# Minibinder design against Alba

The target is the DNA/RNA-binding protein Alba from Candidatus Bathyarchaeota archaeon.

Target sequence: MGSQLDTIKVGKKEVWAYVTACITSFNSGCKELTIRARGDAISKAVDVVNSLERSFLKKIDIKDIKISSDELEDGDKKIWKSAIEIRIAIS

Starting binder sequence: SLEEMKEDTLEFIYAFRNVLAINAEEVTADNLKNIIEMVRDMRKVFLKAIGEEGEVDADDKIDLDGMSVRELYKLLMRMMNKFEKRLLQ

Co-folded model of the target and the binder:
Amino acid sequence: MGSQLDTIKVGKKEVWAYVTACITSFNSGCKELTIRARGDAISKAVDVVNSLERSFLKKIDIKDIKISSDELEDGDKKIWKSAIEIRIAIS
Amino acid sequence: SLEEMKEDTLEFIYAFRNVLAINAEEVTADNLKNIIEMVRDMRKVFLKAIGEEGEVDADDKIDLDGMSVRELYKLLMRMMNKFEKRLLQ
């Protein structure tokens, strides 16, 4: 009961694994998803949305795209990574 | 890992079978072509992972242009069924 939003964090898996996760969530009744990625995974997050638009049988609406710079810790250092959030919905 | 790849691939197959069954009347040729291309890519990645990337399947070579929705649907089902069978071996 805690979370109302489904978030897919794009990492090292192939694009089709994340497409599958999106489809499973939408088929379970979810109407809106947030796709998150950092650094090198940002391009893959865009690929996930584009692949989903071409393959999923319902229209995908891109509701919002946010870019940011996340502060992370790498050992004793603080580093910054580019980040993206893509909010999508079925209509 | 190979085990994770097999699981992810099976989940993909099961997810798209469900989508196609629920939305059968809304399926377009473009949708089917895109799904077929993803299955081809997944098979290529899988075969590379098990050291059999030279394996040839006629279904990977079929030209999708000009195929009807019915023809593309049959091809996709055949490809997914063969791939599932391979993954479960």

Nothing here comes from a binding experiment: every structure and every outcome is a computed prediction.

## Helices 1 and 2 around the target's W16

The first mutant carries D8E and N18S, both in the binder's helix 1. D8 forms a salt bridge with the target's K13 and rests against A17, while N18 only grazes the target's N27. The mutant is predicted to bind more weakly, so the starting design stays the running best. E8 keeps the salt bridge but trades A17 for W16, and S18 still grazes N27. The longer acid may fit less well, though either mutation could be responsible.

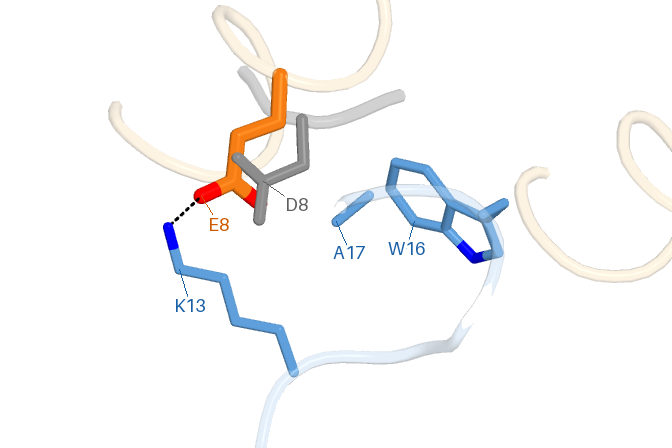
D8E beside target K13, W16 and A17, with the old side chain gray, the new one orange and target residues blue. Each close-up shows one of several predicted models, with close polar atoms joined by dashes; a bond that most other predictions lack is treated as absent in the text.

Next come N18Q, V27I and V45K. The binder's N18 grazes target N27, its loop residue V27 lies against target L57, and V45 in helix 2 just reaches target E14. Predicted binding is about the same, and the mutant is set aside. K45 meets W16 and forms a salt bridge with E14, whereas I27 loosens on L57 and Q18 remains marginal. A gain and a loss may cancel.

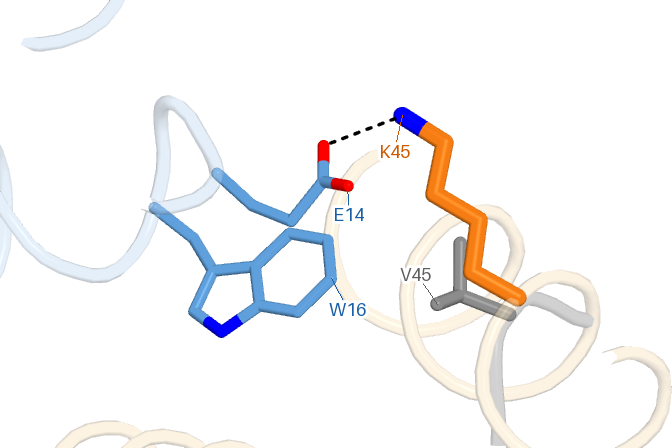
V45K with target E14 and W16.

V45K returns with A24P and M42A. V45 grazes target E14, the binder's loop residue A24 has no steady contact, and M42 in helix 2 leans on target W16. This mutant is predicted to bind more tightly and becomes the running best. K45 again lies along W16 and pairs with E14, perhaps offsetting the binder's D41, now close to that like charge. A42 still touches W16, and P24 stays off the target. Alanine may leave more room for the ring and proline may stiffen the loop, but the three effects cannot be separated.

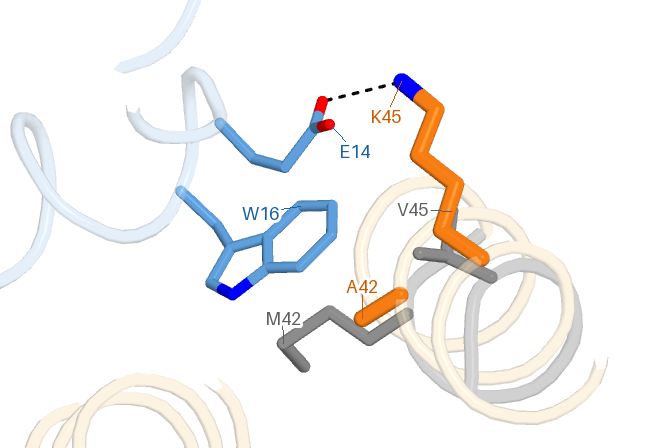
V45K and M42A with target E14 and W16.

T9W replaces a helix 1 threonine that only brushes target W16. The design is predicted to bind worse, and the mutation is dropped. W9 does press against W16, and the binder's F12 and M38 gain contacts, but D8 loses target A17 and V27 loses target L57. The large ring probably shifts how the whole binder sits.

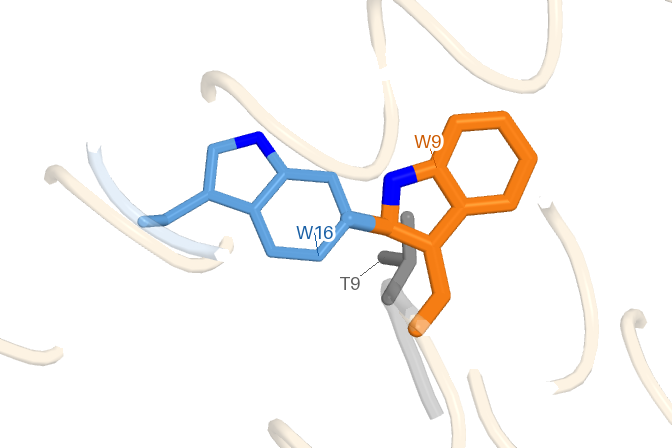
T9W with target W16.

A42K puts a long, charged side chain where alanine touches target W16. This mutant is predicted to bind far more weakly and is discarded. It cannot be placed reliably on the target, so its contacts are unknown. Since methionine and alanine both fit here, burying a charge beside the ring is a likelier problem than length.

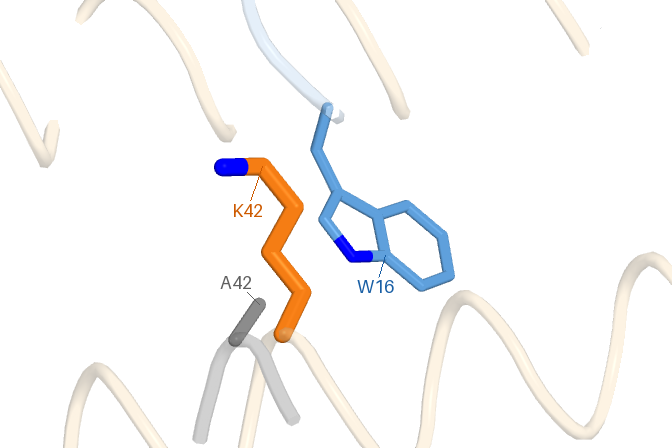
A42K with target W16.

## The loop and helix 2 along the target's R54 to K58

D30E and N31F alter the start of helix 2. D30 skims target R54, while N31 hydrogen-bonds to the R54 backbone and touches L57. The pair is predicted to bind much worse and is not kept. E30 has no steady contact, and F31 spreads over target S55, F56 and L57 without the hydrogen bond. The binder's F16, V19 and V27 each lose a hydrophobic contact, suggesting that the new ring displaces existing packing.

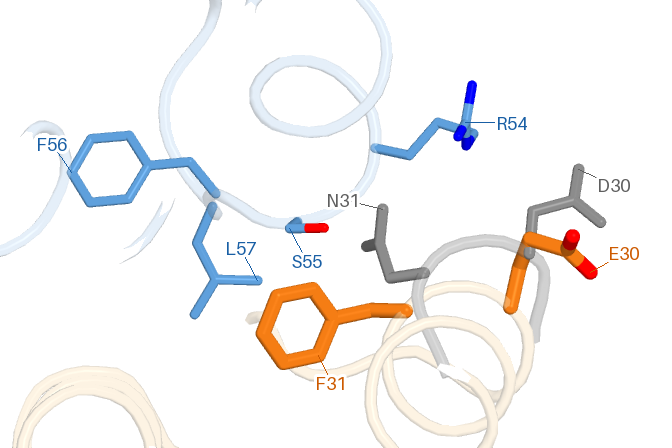
N31F and D30E with target R54, S55, F56 and L57.

I22K and N23Y sit where helix 1 enters the loop. I22 has no steady contact, and N23 now only skims target L57. The result is predicted to bind better and takes over as the running best. Y23 lies against target L57 and K58, and K22 grazes target N27. The aromatic ring plausibly covers enough nonpolar surface to outweigh two losses, the binder's V27 contact with L57 and its N31 hydrogen bond, although K22 may also contribute.

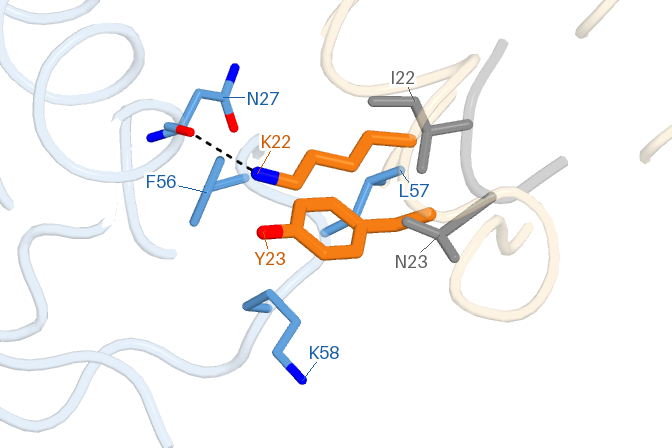
N23Y and I22K with target N27, F56, L57 and K58.

N34E and A42L both fall in helix 2. N34 touches target R54 and hydrogen-bonds to its backbone, and A42 meets target W16. Predicted binding hardly changes, so the running best stands. E34 exchanges the hydrogen bond for a salt bridge with R54 and also reaches S55, while L42 keeps W16. The binder's N31 regains its backbone bond, but D8 slips from target K13 and A17 toward W16. These look like even trades.

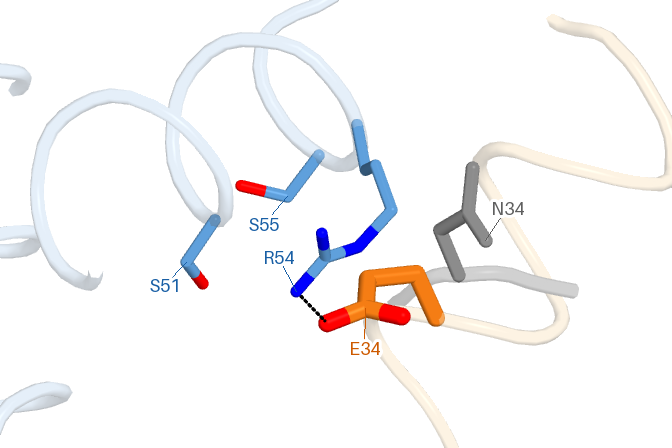
N34E with target S51, R54 and S55.

## Helix 1 and the surrounding positions

D8S removes the acid that pairs with target K13 and touches A17. On its own it is predicted to bind more weakly, and D8 is retained. S8 touches only W16. A short, neutral side chain cannot form the salt bridge, which probably accounts for much of the loss.

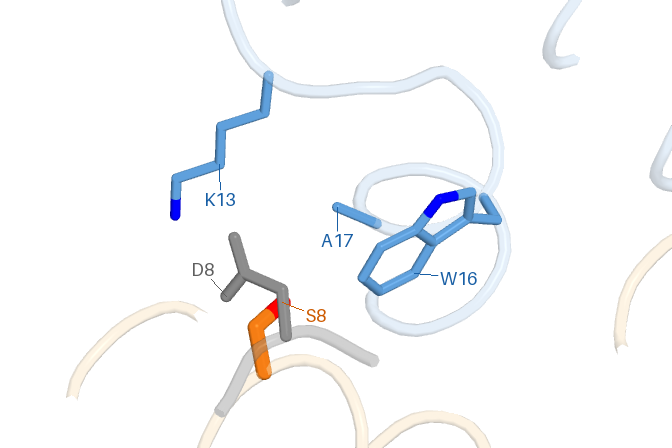
D8S with target K13, W16 and A17.

T9F and E26W introduce two aromatic rings. T9 brushes target W16, and the loop's E26 rests on target L57. The mutant is predicted to bind far worse and goes no further. No dependable binding arrangement emerges. Crowding at position 9 would agree with T9W, but E26W could matter as much.

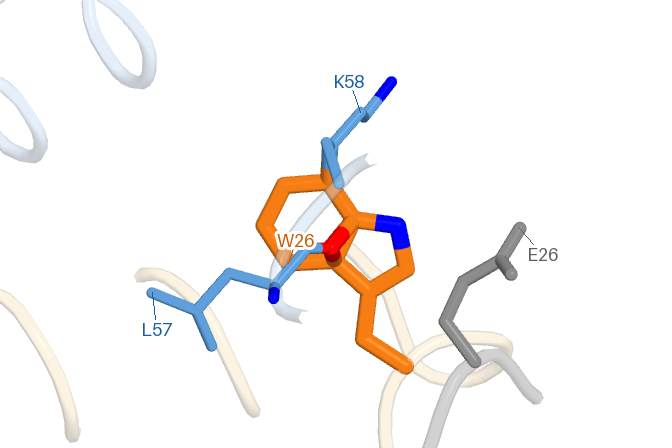
E26W with target L57 and K58.

F12N, K22Y and N34H arrive together. F12 sits against target W16, K22 grazes target N27, and N34 hydrogen-bonds to the target's R54 backbone. Binding is predicted to be much weaker, and all three are dropped. The modelled placement is too uncertain to show contacts. Replacing a hydrophobic ring with a small polar group beside W16 is one plausible cause.

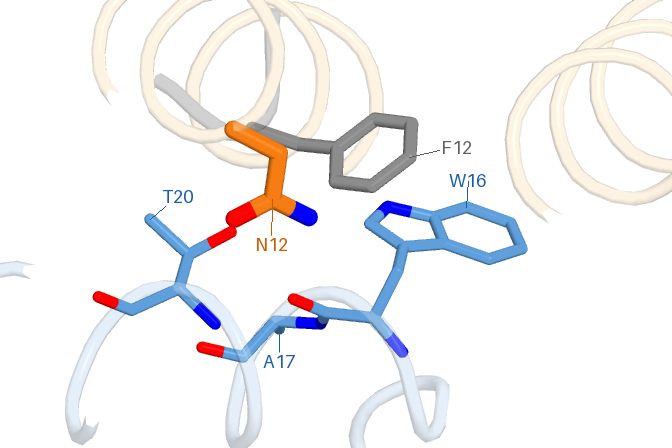
F12N with target W16, A17 and T20, the mutant laid onto the earlier design's pose.

N18Q is now tried alone, at the asparagine that just reaches target N27. It is predicted to bind more tightly, giving a new running best. Q18 makes fuller contact with N27, presumably because of its extra methylene. In the earlier mutant with V27I and V45K it only grazed N27, so the benefit seems to depend on context.

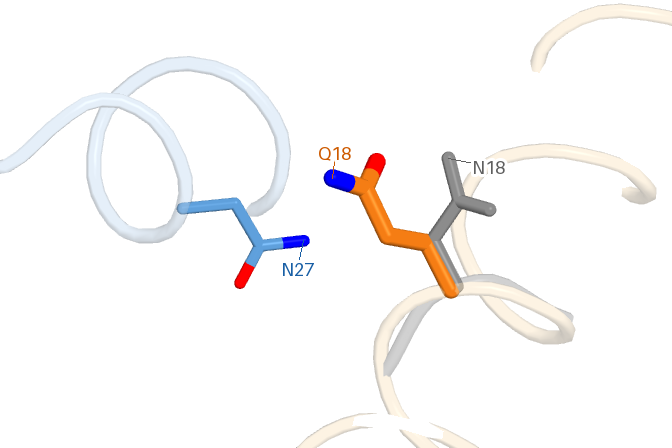
N18Q with target N27.

E25D in the loop and K85A in helix 3 change residues with no steady target contact. Predicted binding stays about level, and neither is adopted. The new side chains also stay clear of the target, which likely explains the lack of effect.

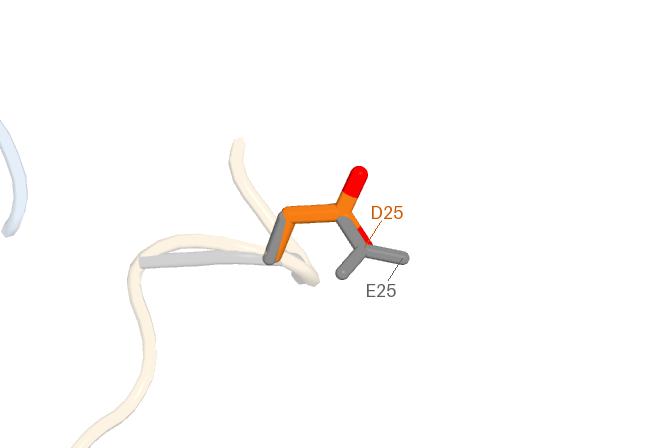
E25D, with no target residue close enough to be drawn.

L20D is paired with N34H. L20 in helix 1 skims target L57, and N34 holds the target's R54 backbone. This mutant is predicted to bind far more weakly and is set aside. D20 has no steady contact, while H34 touches R54 and S55 and hydrogen-bonds to target S51 instead. The binder's D30 gains a salt bridge with R54, among other shifts, but F16 and M38 both lose target V19. Disturbed hydrophobic packing may outweigh the new polar contacts.

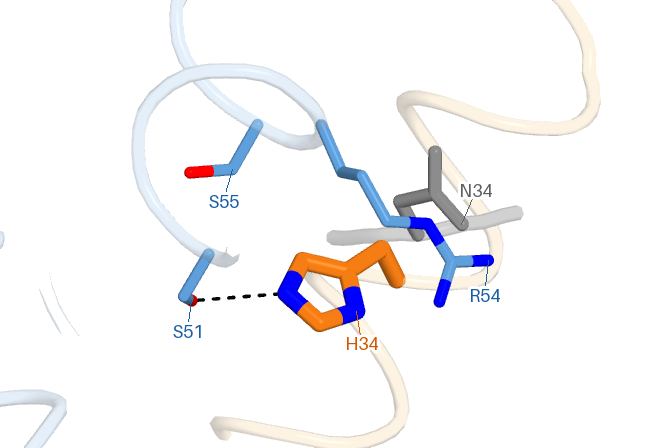
N34H with target S51, R54 and S55.

Another mutant combines E11Q, F12W and V27M. The binder's E11 grazes target T20, F12 sits against target W16, and V27 grazes target L57. It is predicted to bind much worse, leaving the running best unchanged. Q11 and M27 remain marginal, and W12 touches both W16 and T20. The contacts do not explain the drop.

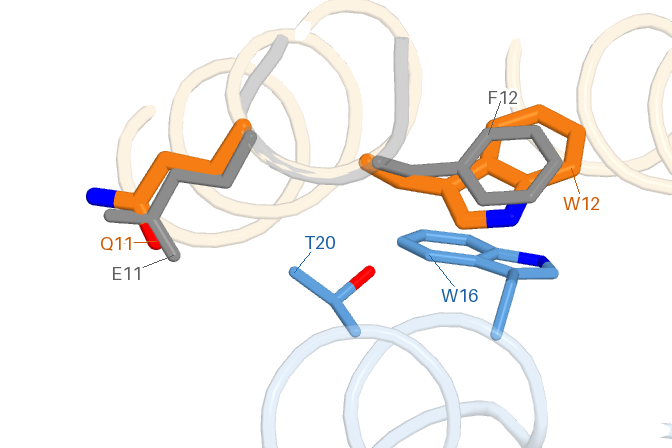
F12W and E11Q with target W16 and T20.

M5Q, F12A and Y23H follow. M5 has no steady contact, F12 meets target W16, and Y23 covers target L57 and K58. Far weaker binding is predicted, and none is kept. Q5 stays off the target, A12 touches W16 and T20, and H23 retains only K58. The binder's F16 moves from target V19 toward W16, and A15 loses target I23. Shrinking two aromatic residues probably leaves the hydrophobic surface less well covered.

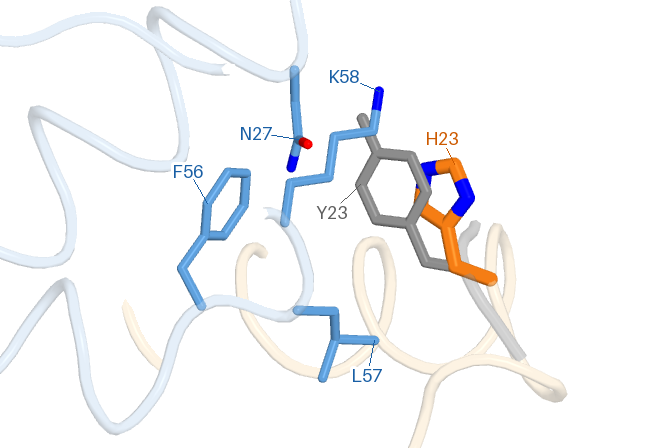
Y23H with target N27, F56, L57 and K58.

## The N-terminal turns of helix 1

M5L and T9A lie one helical turn apart. M5 has no steady contact, and in the running best T9 hydrogen-bonds to target W16. The pair is predicted to bind better and becomes the running best. L5 and A9 both nestle against W16, and the binder's F12 reaches target T20, though K22 loses a backbone hydrogen bond to target N27. Close nonpolar packing around the ring seems to be worth more than the lost bonds, but neither mutation is tested alone.

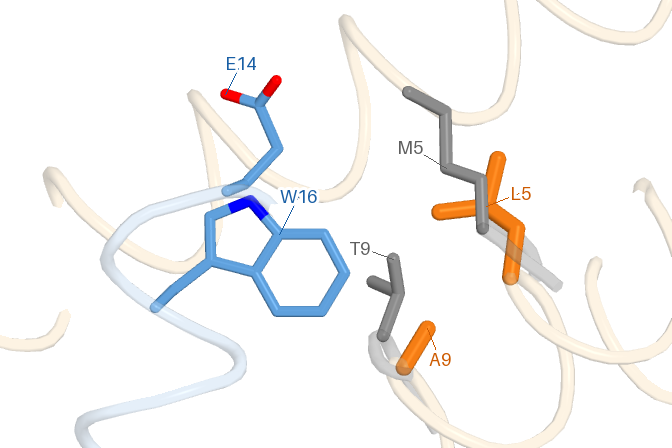
T9A and M5L with target E14 and W16.

D8E reappears with E26N and A42M. D8 pairs with target K13 and touches W16 and A17, E26 rests on target L57, and A42 meets W16. The mutant is predicted to bind worse and is dropped. N26 adds a hydrogen bond to the L57 backbone and M42 keeps W16, but E8 touches only A17. The binder's E4 also loses its salt bridge to K13, and L5 leaves W16. This end of the helix appears to lose its grip.

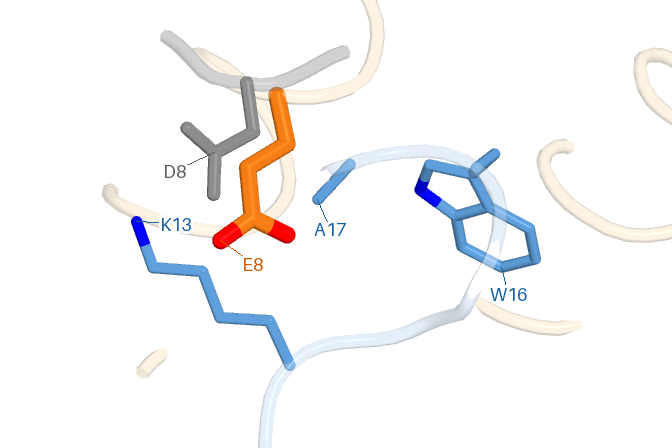
D8E with target K13, W16 and A17.

E4Q neutralizes a glutamate that forms a salt bridge with target K13. The mutant is predicted to bind about as well, and E4 stays. Q4 only brushes K13, so this bridge seems dispensable, perhaps because the binder's D8 already pairs with that lysine.

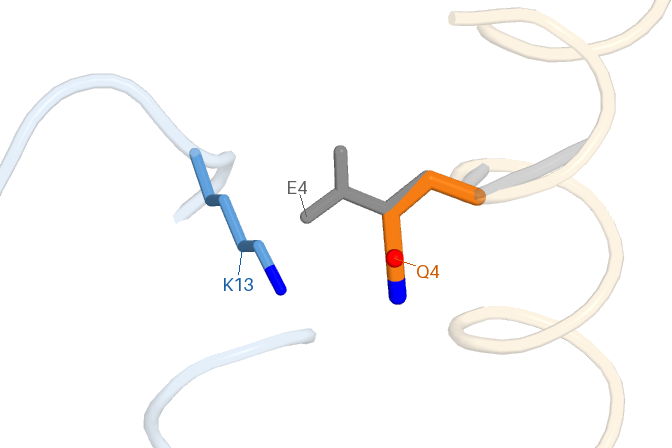
E4Q with target K13.

## What the target wants from a binder

The overall best design carries M5L, T9A, N18Q, I22K, N23Y, A24P, M42A and V45K. It is predicted to bind far more tightly than the start, with a confidently modelled interface.

Final binder sequence: SLEELKEDALEFIYAFRQVLAKYPEEVTADNLKNIIEMVRDARKKFLKAIGEEGEVDADDKIDLDGMSVRELYKLLMRMMNKFEKRLLQ

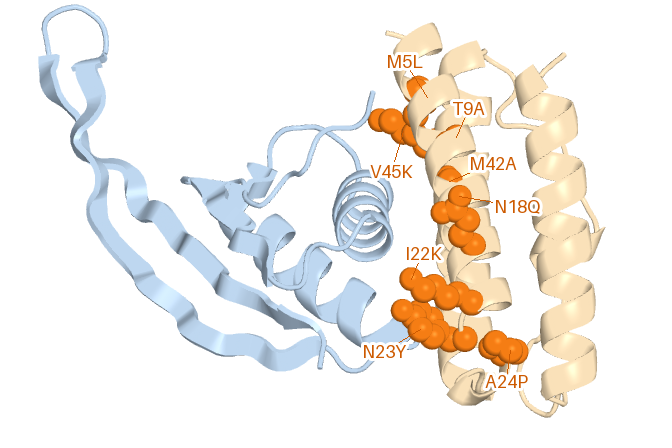
The whole final complex, with the target pale blue, the binder pale orange and side chains that differ from the start as orange spheres.

The predictions favor a close nonpolar surround for target W16, supplied by the binder's L5, A9, F12, M38 and A42. Position 9 does best small, and position 42 accepts alanine or, in combination, leucine. Every mutant replacing F12 is predicted to bind far worse, though each carries other mutations too.

Along the rest of the site, the favored design sets the binder's A15, F16, V19 and I35 against target V19, I23 and S55 to L57, with tyrosine at 23 covering F56 to K58. Asparagines at 31 and 34 suit the stretch around target R54, and glutamine at 18 can reach target N27. At the charged edge, the predictions favor aspartate at 8 for target K13 and lysine at 45 for target E14, while the charge at 4 is optional.

They argue against lysine at 42, large rings at 9 and serine at 8. Less certainly, they disfavor glutamate at 8, phenylalanine at 31 and histidine at 34. Throughout, a new contact tends not to pay when it disturbs the hydrophobic packing across the middle of the interface.